The target is acyl-coenzyme A thioesterase THEM4 from Galloanserae, the group that includes landfowl and waterfowl, and the sequence used may cover only one domain of the protein. Its site combines an exposed strand edge with neighboring helices and loops, and presents both nonpolar and charged side chains.

Target sequence: MREHYERLLRRTADGSWRRVPSYRNGLDHFPAAAKRGTGTRLFLRSTDTEGAGFEYVTFVHGAGNRALCLCQPGPYLEGHSGFMHGGAIATIIDTTLGTCALEAAGSVMTAKLSIDFLAPVPLGSVVLVDGGVDRRDGRKIFLSCQVRGAAGDTLHAEATGEDGGAPGGRGHPHPRPRPLPTERPPPRVPVSG

The starting design is a minibinder of 63 residues: SYLALFFELSGMDPPKRLEINMKDVPKYILRVLQQSGDDSPETRQMMRDLRENIEWLEDYEAS

Modelled complex:
């Protein structure tokens, strides 16, 4: 993870690429009564246990047309024995494409997602989600990505997505990103939101 | 997005190909919450957020 991270971080040196803060979402708020005893603790526990779920970092191109997400799946993301759950792969794909669309167009929501799973991802392996905007048609944003092994260049998955941009931008429930504590930006004037 | 929660609740592990119309995701989660009987403020807020997501995606489809 560290070697691949440092390689990507060097891309930011000329200002063409920048690191996007990693986000924590609201999965912690899902009610206990609705959480049934599934065999899998895919995401509801991974937000609280360091290294057990998603370890990821995202970089975007300055124009917002490309995004790179370096990801290392932890044990809580197990699907078939020793391999990353297909839903977890779908989640990191959607997160990466959504970040790319947000940077390109502002307020967006994923409308459609299609994924081909081509090779299983071993738990603890490092993968690179390489995504970008293919075209735009009005408020529609069409994206694609590939999930590849960071060391071995194995093609694990290919995906396409369609995101919707908001033409007027009215109080949409798309949450604003918040930086992790170790990645805090300088203090800024508060924005109500 | 609600995609991670969808997979956790459904137990789905797609084997080869996945195609999702994303309005179906918050609809499924909303149904699970409605059947749970939980009336907590956190659940009520999540149900409102899910309904807003569904409305947005339906308006997007109509445009």
């Amino acid at each position: 993870m560290r070697e691949h991270y440092e390689r990507l971080l060097r891309r930011t040196a000329d200002g063409s690429w920048r690191r996007v803060p990693s986000y924590r979402n609201g999965l912690d708020h899902f009610p206990a009564a609705a959480k049934r005893g599934t065999g899998t603790r895919l995401f509801l526990r991974s937000t609280d246990t360091e290294g057990a779920g998603f370890e990821y970092v995202t970089f975007v191109h300055g124009a917002g047309n490309r995004a790179l997400c370096l990801c290392q799946p932890g044990p809580y993301l197990e699907g078939h024995s020793g391999f990353m759950h297909g839903g977890a792969i779908a989640t990191i794909i959607d997160t990466t494409l959504g970040t790319c669309a947000l940077e390109a167009a502002g307020s967006v929501m994923t409308a459609k997602l299609s994924i081909d799973f081509l090779a299983p991802v071993p738990l603890g392996s490092v993968v690179l989600v390489d995504g970008g905007v293919d075209r735009r048609d009005g408020r529609k944003i069409f994206l694609s990505c590939q999930v590849r092994g960071a060391a071995g260049d194995t093609l694990h998955a290919e995906a396409t997505g369609e995101d919707g941009g908001a033409p007027g931008g009215r109080g949409h429930p798309h949450p604003r990103p918040r930086p992790l504590p170790t990645e805090r930006p300088p203090p800024r004037v508060p924005v109500s939101g | 997005s609600y995609l991670a929660l969808f997979f956790e609740l459904s137990g789905m592990d797609p084997p080869k190909r996945l195609e999702i119309n994303m309005k179906d995701v918050p609809k499924y989660i909303l149904r699970v919450l409605q059947q749970s009987g939980d009336d907590s403020p956190e659940t009520r807020q999540m149900m409102r957020d899910l309904r807003e997501n569904i409305e947005w995606l339906e308006d997007y489809e109509a445009s």

Nothing here has been tested in an assay, and all structures and effects on binding are a model's predictions.

In the starting complex, the binder's first helix lies against target L27, F30, F43 and A90. A loop passes target H85 and G86 and leads into a short strand, which pairs with the target backbone between L113 and F117. The second helix begins beside target T110 and A111, and the third runs from target F30 and P31 past M109 to R139. Each mutant is made from, and compared with, the best design so far, called the parent sequence.

D59N is predicted to be neutral, and the parent sequence stays as it is. Binder position 59, near the end of the third helix, only grazes target R139 as either aspartate or asparagine. An acid beside an arginine can be useful, but this charge appears to contribute little.

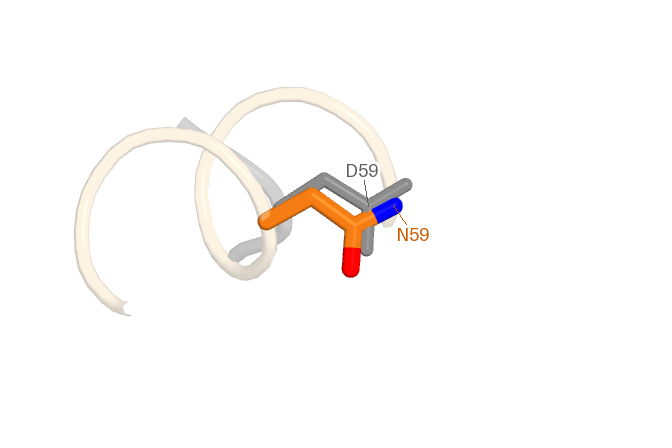
Binder substitution D59N is shown with the old side chain in gray and the new one in orange; target residues, blue in the close-ups, are too distant to be drawn here. In every panel, a dashed line is a polar contact in that particular model; the description keeps to bonds found in a majority of the models.

L9F+V32H comes out ahead in the prediction and becomes the parent sequence. In the first helix, binder L9 rests on target F30, and the larger phenylalanine keeps that contact while reaching target A34. In the second helix, binder V32 brushes A34, whereas histidine has no consistent partner. Nearby, binder D38 gains contact with target A33, and target P31 gains binder M46 while losing L33. An aromatic ring could cover this nonpolar patch more fully, but the substitutions arrive together and neither can be credited alone.

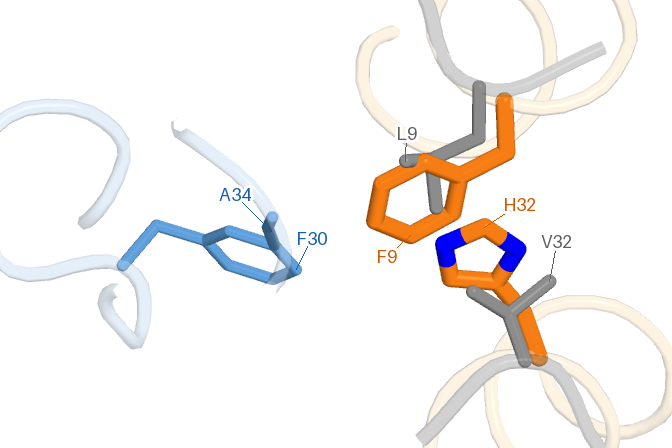
Binder substitutions L9F+V32H are shown with target F30 and A34.

A4R is a poorer predicted binder than the parent sequence and is dropped. Binder A4, in the first helix, sits against target F43. Arginine retains F43 and extends to target T91, but other contacts along the helix disappear: binder L3 with target A90, L5 with target L27, and F9 with target F30. The long, charged side chain probably needs more room than is available and unsettles its neighbors.

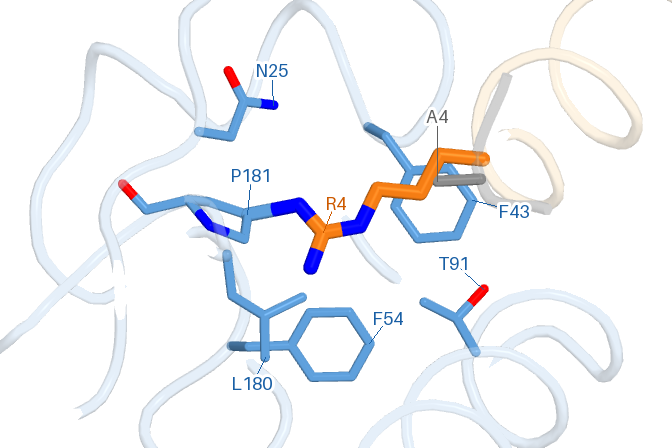
Binder substitution A4R is shown among target residues including N25, F43 and T91.

Y2Q scores about level with the parent sequence and is not kept. Binder Y2, in the N-terminal loop, has no persistent target contact, and glutamine only skims target H174. The hydrogen bond from binder S1 to target D94 is lost, which suggests that neither this bond nor the tyrosine ring is essential.

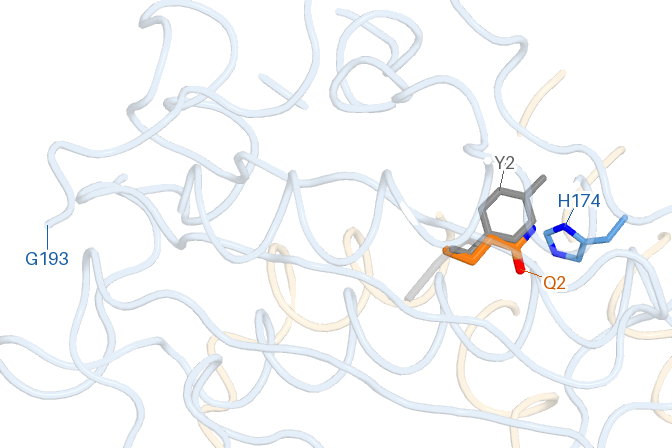
Binder substitution Y2Q is shown with target H174 and G193.

L3R+R17P is computed to be strongly unfavorable and is discarded. In the parent sequence, binder L3 in the first helix lies against target A90 and D94, while R17 in the strand forms a salt bridge with target D116. The mutant cannot be placed reliably on the target, so its contacts are unknown. Proline lacks a backbone NH and tends to distort strands, and arginine at position 3 brings a charge to a packed surface. Either or both could account for the loss.

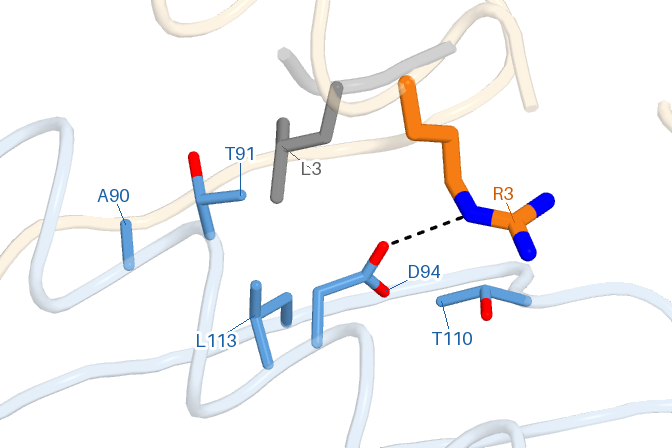
Binder substitution L3R is shown with target A90, T91, D94, T110 and L113.

A4N+F9M scores below the parent sequence and is set aside. Where binder A4 touches target F43, asparagine also meets target L27 and hydrogen bonds to the backbone of G26. Methionine at binder position 9 keeps target A34 but gives up F30. Binder Y2 now meets F30, and binder E8 reaches target L27 and T38, while the backbone of binder M12 loses its hydrogen bond to target H85. The first helix seems to settle differently, with added contacts that do not repay the cost, though the share of each substitution is unknown.

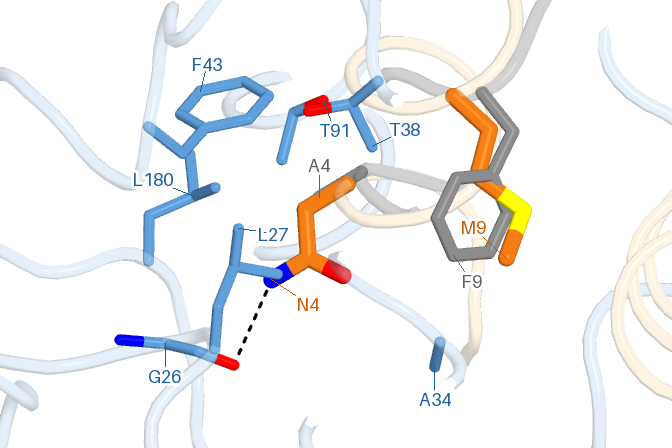
Binder substitutions A4N+F9M are shown with target residues including G26, L27, A34 and F43.

With E52N, the prediction is essentially unchanged, and the parent sequence stands. Binder position 52 is in the third helix, and neither glutamate nor asparagine engages the target in a lasting way. That fits a position where length and charge matter little to the interface.

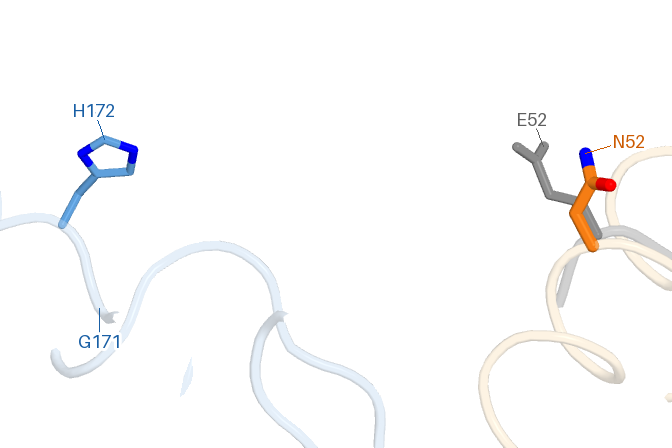
Binder substitution E52N is shown with target G171 and H172.

N53R+Y60F is predicted to be neutral and is not carried forward. Both positions are in the binder's third helix. Arginine at 53 lies on target M109, as asparagine does. Phenylalanine at 60 keeps the ring's contacts with target A111, R139, K140 and G164, but without the hydroxyl it loses the hydrogen bond and contact with E162. A salt bridge from binder D59 to target R139 also goes. Unless the substitutions offset each other, ring packing seems more important here than these polar interactions.

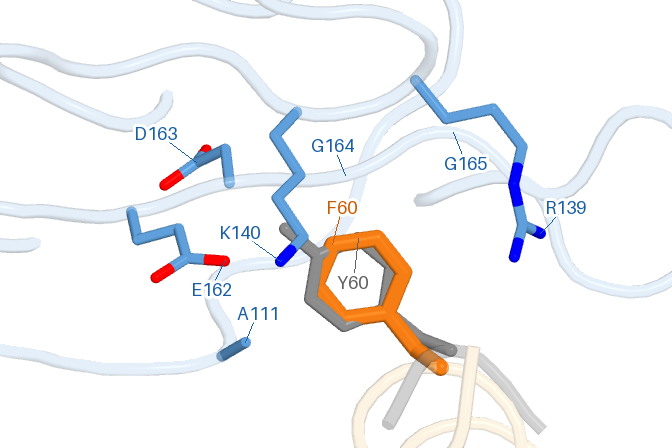
Binder substitution Y60F is shown with target residues including A111, R139, K140 and E162.

P14L+M22Q comes out far behind in the prediction and is rejected. Leucine at binder loop position 14 touches target G86 and F117, just as proline does. At the start of the second helix, glutamine preserves the contacts of binder M22 with target T110 and A111, including the backbone hydrogen bond, but loses K112. Binder R17 gains packing against target D116, while binder D13 loses both its contact with target H85 and its hydrogen bond to the G86 backbone. Proline may hold the loop in a shape that presents D13, and glutamine may suit position 22 less well than nonpolar methionine, but the effects cannot be separated.

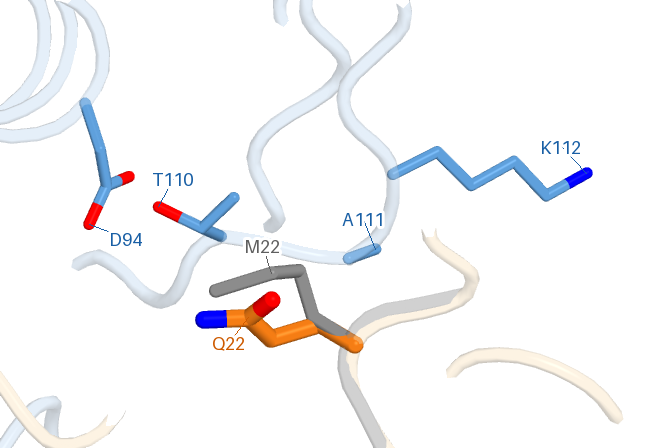
Binder substitution M22Q is shown with target D94, T110, A111 and K112.

S1N+S36L is predicted to be deleterious, so the parent sequence is retained. Binder S1 hydrogen bonds to target D94, whereas asparagine makes only glancing contact with D94 and T95. In the second helix, binder S36 has no regular partner, and leucine reaches target A34. Since the same D94 bond disappears without penalty in Y2Q, the contacts do not readily explain this result.

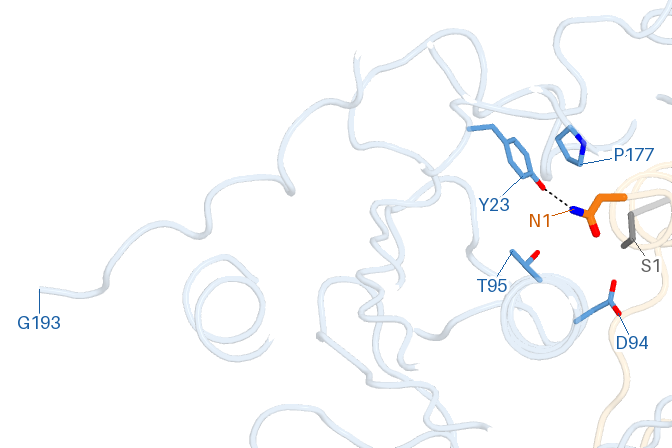
Binder substitution S1N is shown with target residues including Y23, D94 and T95.

R17H is a better predicted binder and becomes the parent sequence. In the binder's strand, the arginine salt bridge to target D116 gives way to hydrogen bonds from histidine to D116 and to the backbone of target I115. Binder E19 also gains packing and a hydrogen bond with target S114. The shorter side chain plausibly lets the paired strands fit more closely, which may be worth more than a flexible salt bridge.

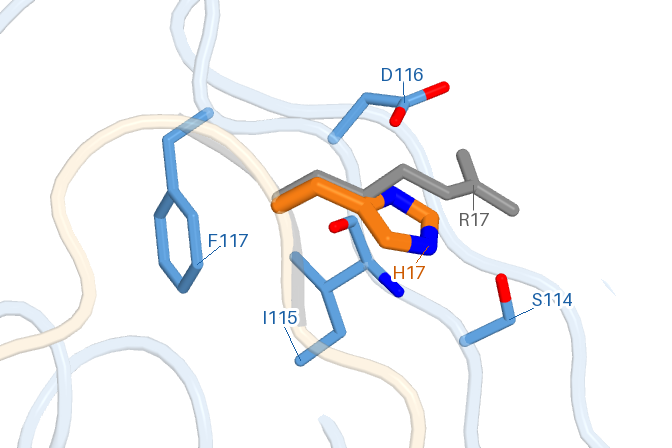
Binder substitution R17H is shown with target S114, I115, D116 and F117.

P15G is computed to be favorable and is carried forward. Binder position 15 lies in the loop just before the strand, and both proline and glycine make only marginal contact with target F117. The contacts therefore offer no explanation. One possibility is that glycine allows backbone angles that ease the passage from loop to strand.

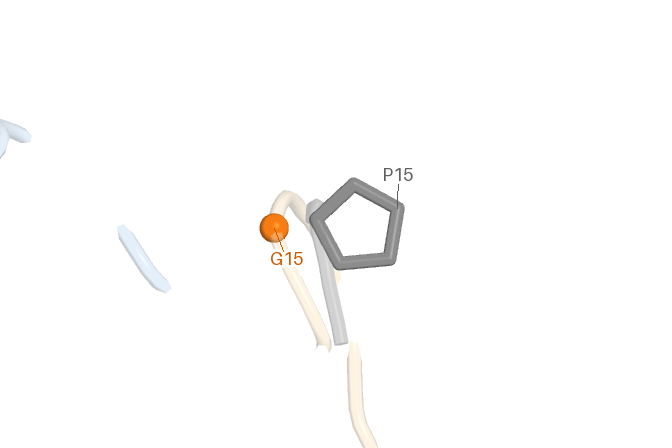
Binder substitution P15G is shown, with no target residue near enough to be drawn.

M22T scores below the parent sequence and is dropped. Like methionine, threonine at this binder position lies against target T110 and A111 and keeps the backbone pairing with A111. It adds contact with target K112 and hydrogen bonds to the backbones of T110 and A111, so the contacts alone would suggest a gain. A short, polar, beta-branched residue may fill the space less well, or its new bonds may simply replace bonds to water.

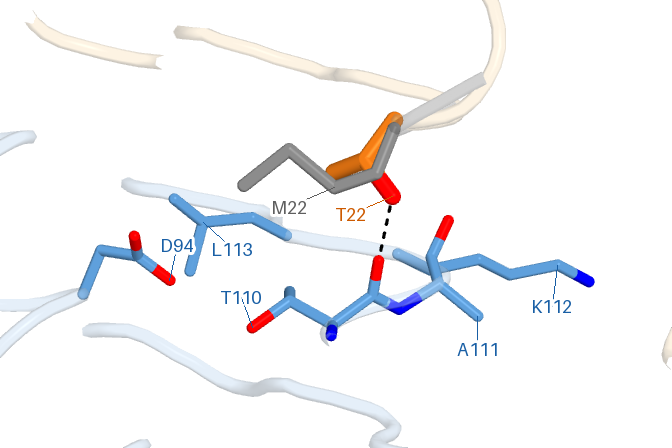
Binder substitution M22T is shown with target residues including T110, A111 and K112.

F9L, which restores the starting residue, comes out even in the prediction, and the parent sequence keeps F9. In this background, binder F9 lies against target F30, T38 and L44, while leucine only brushes A34, R36 and T38. Binder Y2 gains target F30, L5 gains target A34, and H32 hydrogen bonds to the backbone of target A33. In exchange, binder L3 loses target A90, L33 loses target F30, and E8 loses its bond to the target L44 backbone. These shifts may compensate for one another, and they caution against attributing the earlier gain from L9F+V32H to phenylalanine alone.

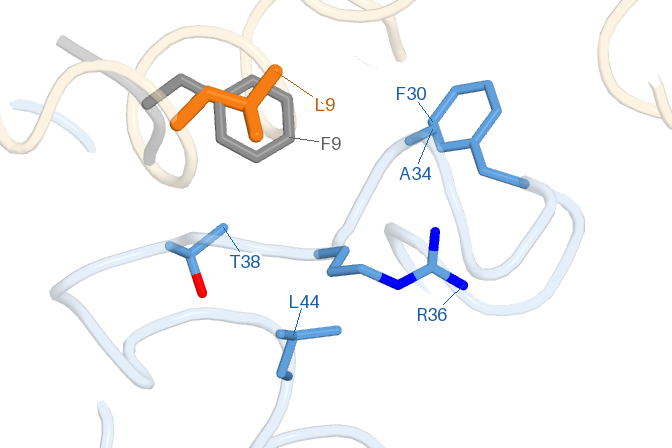
Binder substitution F9L is shown with target F30, A34, R36, T38 and L44.

N53D is computed to make no appreciable difference and is not adopted. Aspartate in the binder's third helix rests on target M109, as asparagine and arginine do, so this contact seems insensitive to charge. Binder S1 loses its bond to target D94, L3 its contact with target A90, and L33 its contact with target F30, without an evident net cost.

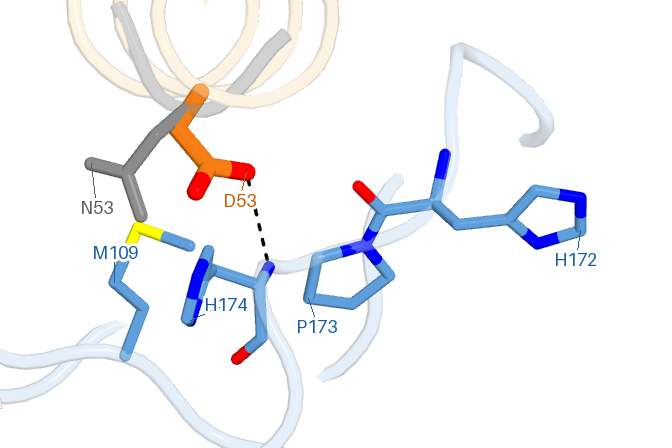
Binder substitution N53D is shown with target M109, H172, P173 and H174.

The best design carries L9F+P15G+R17H+V32H, scores far above the starting design in the prediction, and has a confidently modelled interface.

Final sequence: SYLALFFEFSGMDPGKHLEINMKDVPKYILRHLQQSGDDSPETRQMMRDLRENIEWLEDYEAS

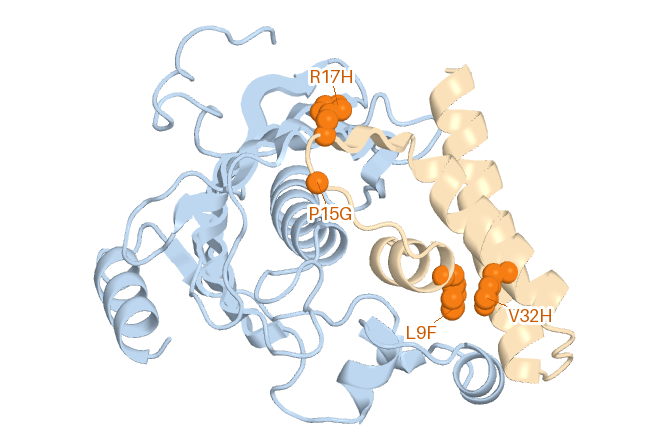
The whole final complex is shown with the target in pale blue, the binder in pale orange, and the side chains that differ from the start as orange spheres.

The predictions favor a binder that pairs with the target's strand edge and covers the nonpolar surfaces on either side. The backbones of binder K16, L18, I20 and M22 bond to target F117, I115, L113 and A111, respectively. Along this stretch, histidine is preferred to arginine at binder position 17, glycine to proline at 15, and methionine to threonine at 22. Binder P14 is best retained, with D13 against target H85 and G86, although its substitution was tried only in a pair.

In the first helix, the predictions favor a small residue at position 4, against target F43, with nonpolar L3, L5 and F7 around it and either phenylalanine or leucine at 9. In the third helix, binder W56, L57 and Y60 cover the target surface around M109 and A111, though W56 and L57 were never varied. Binder positions 2, 52, 53, 59 and 60 tolerate the substitutions tried. The changes to avoid are A4R and M22T, the pairs A4N+F9M and S1N+S36L, and above all L3R+R17P and P14L+M22Q. On this target, an added contact or hydrogen bond is not enough to make a better predicted binder.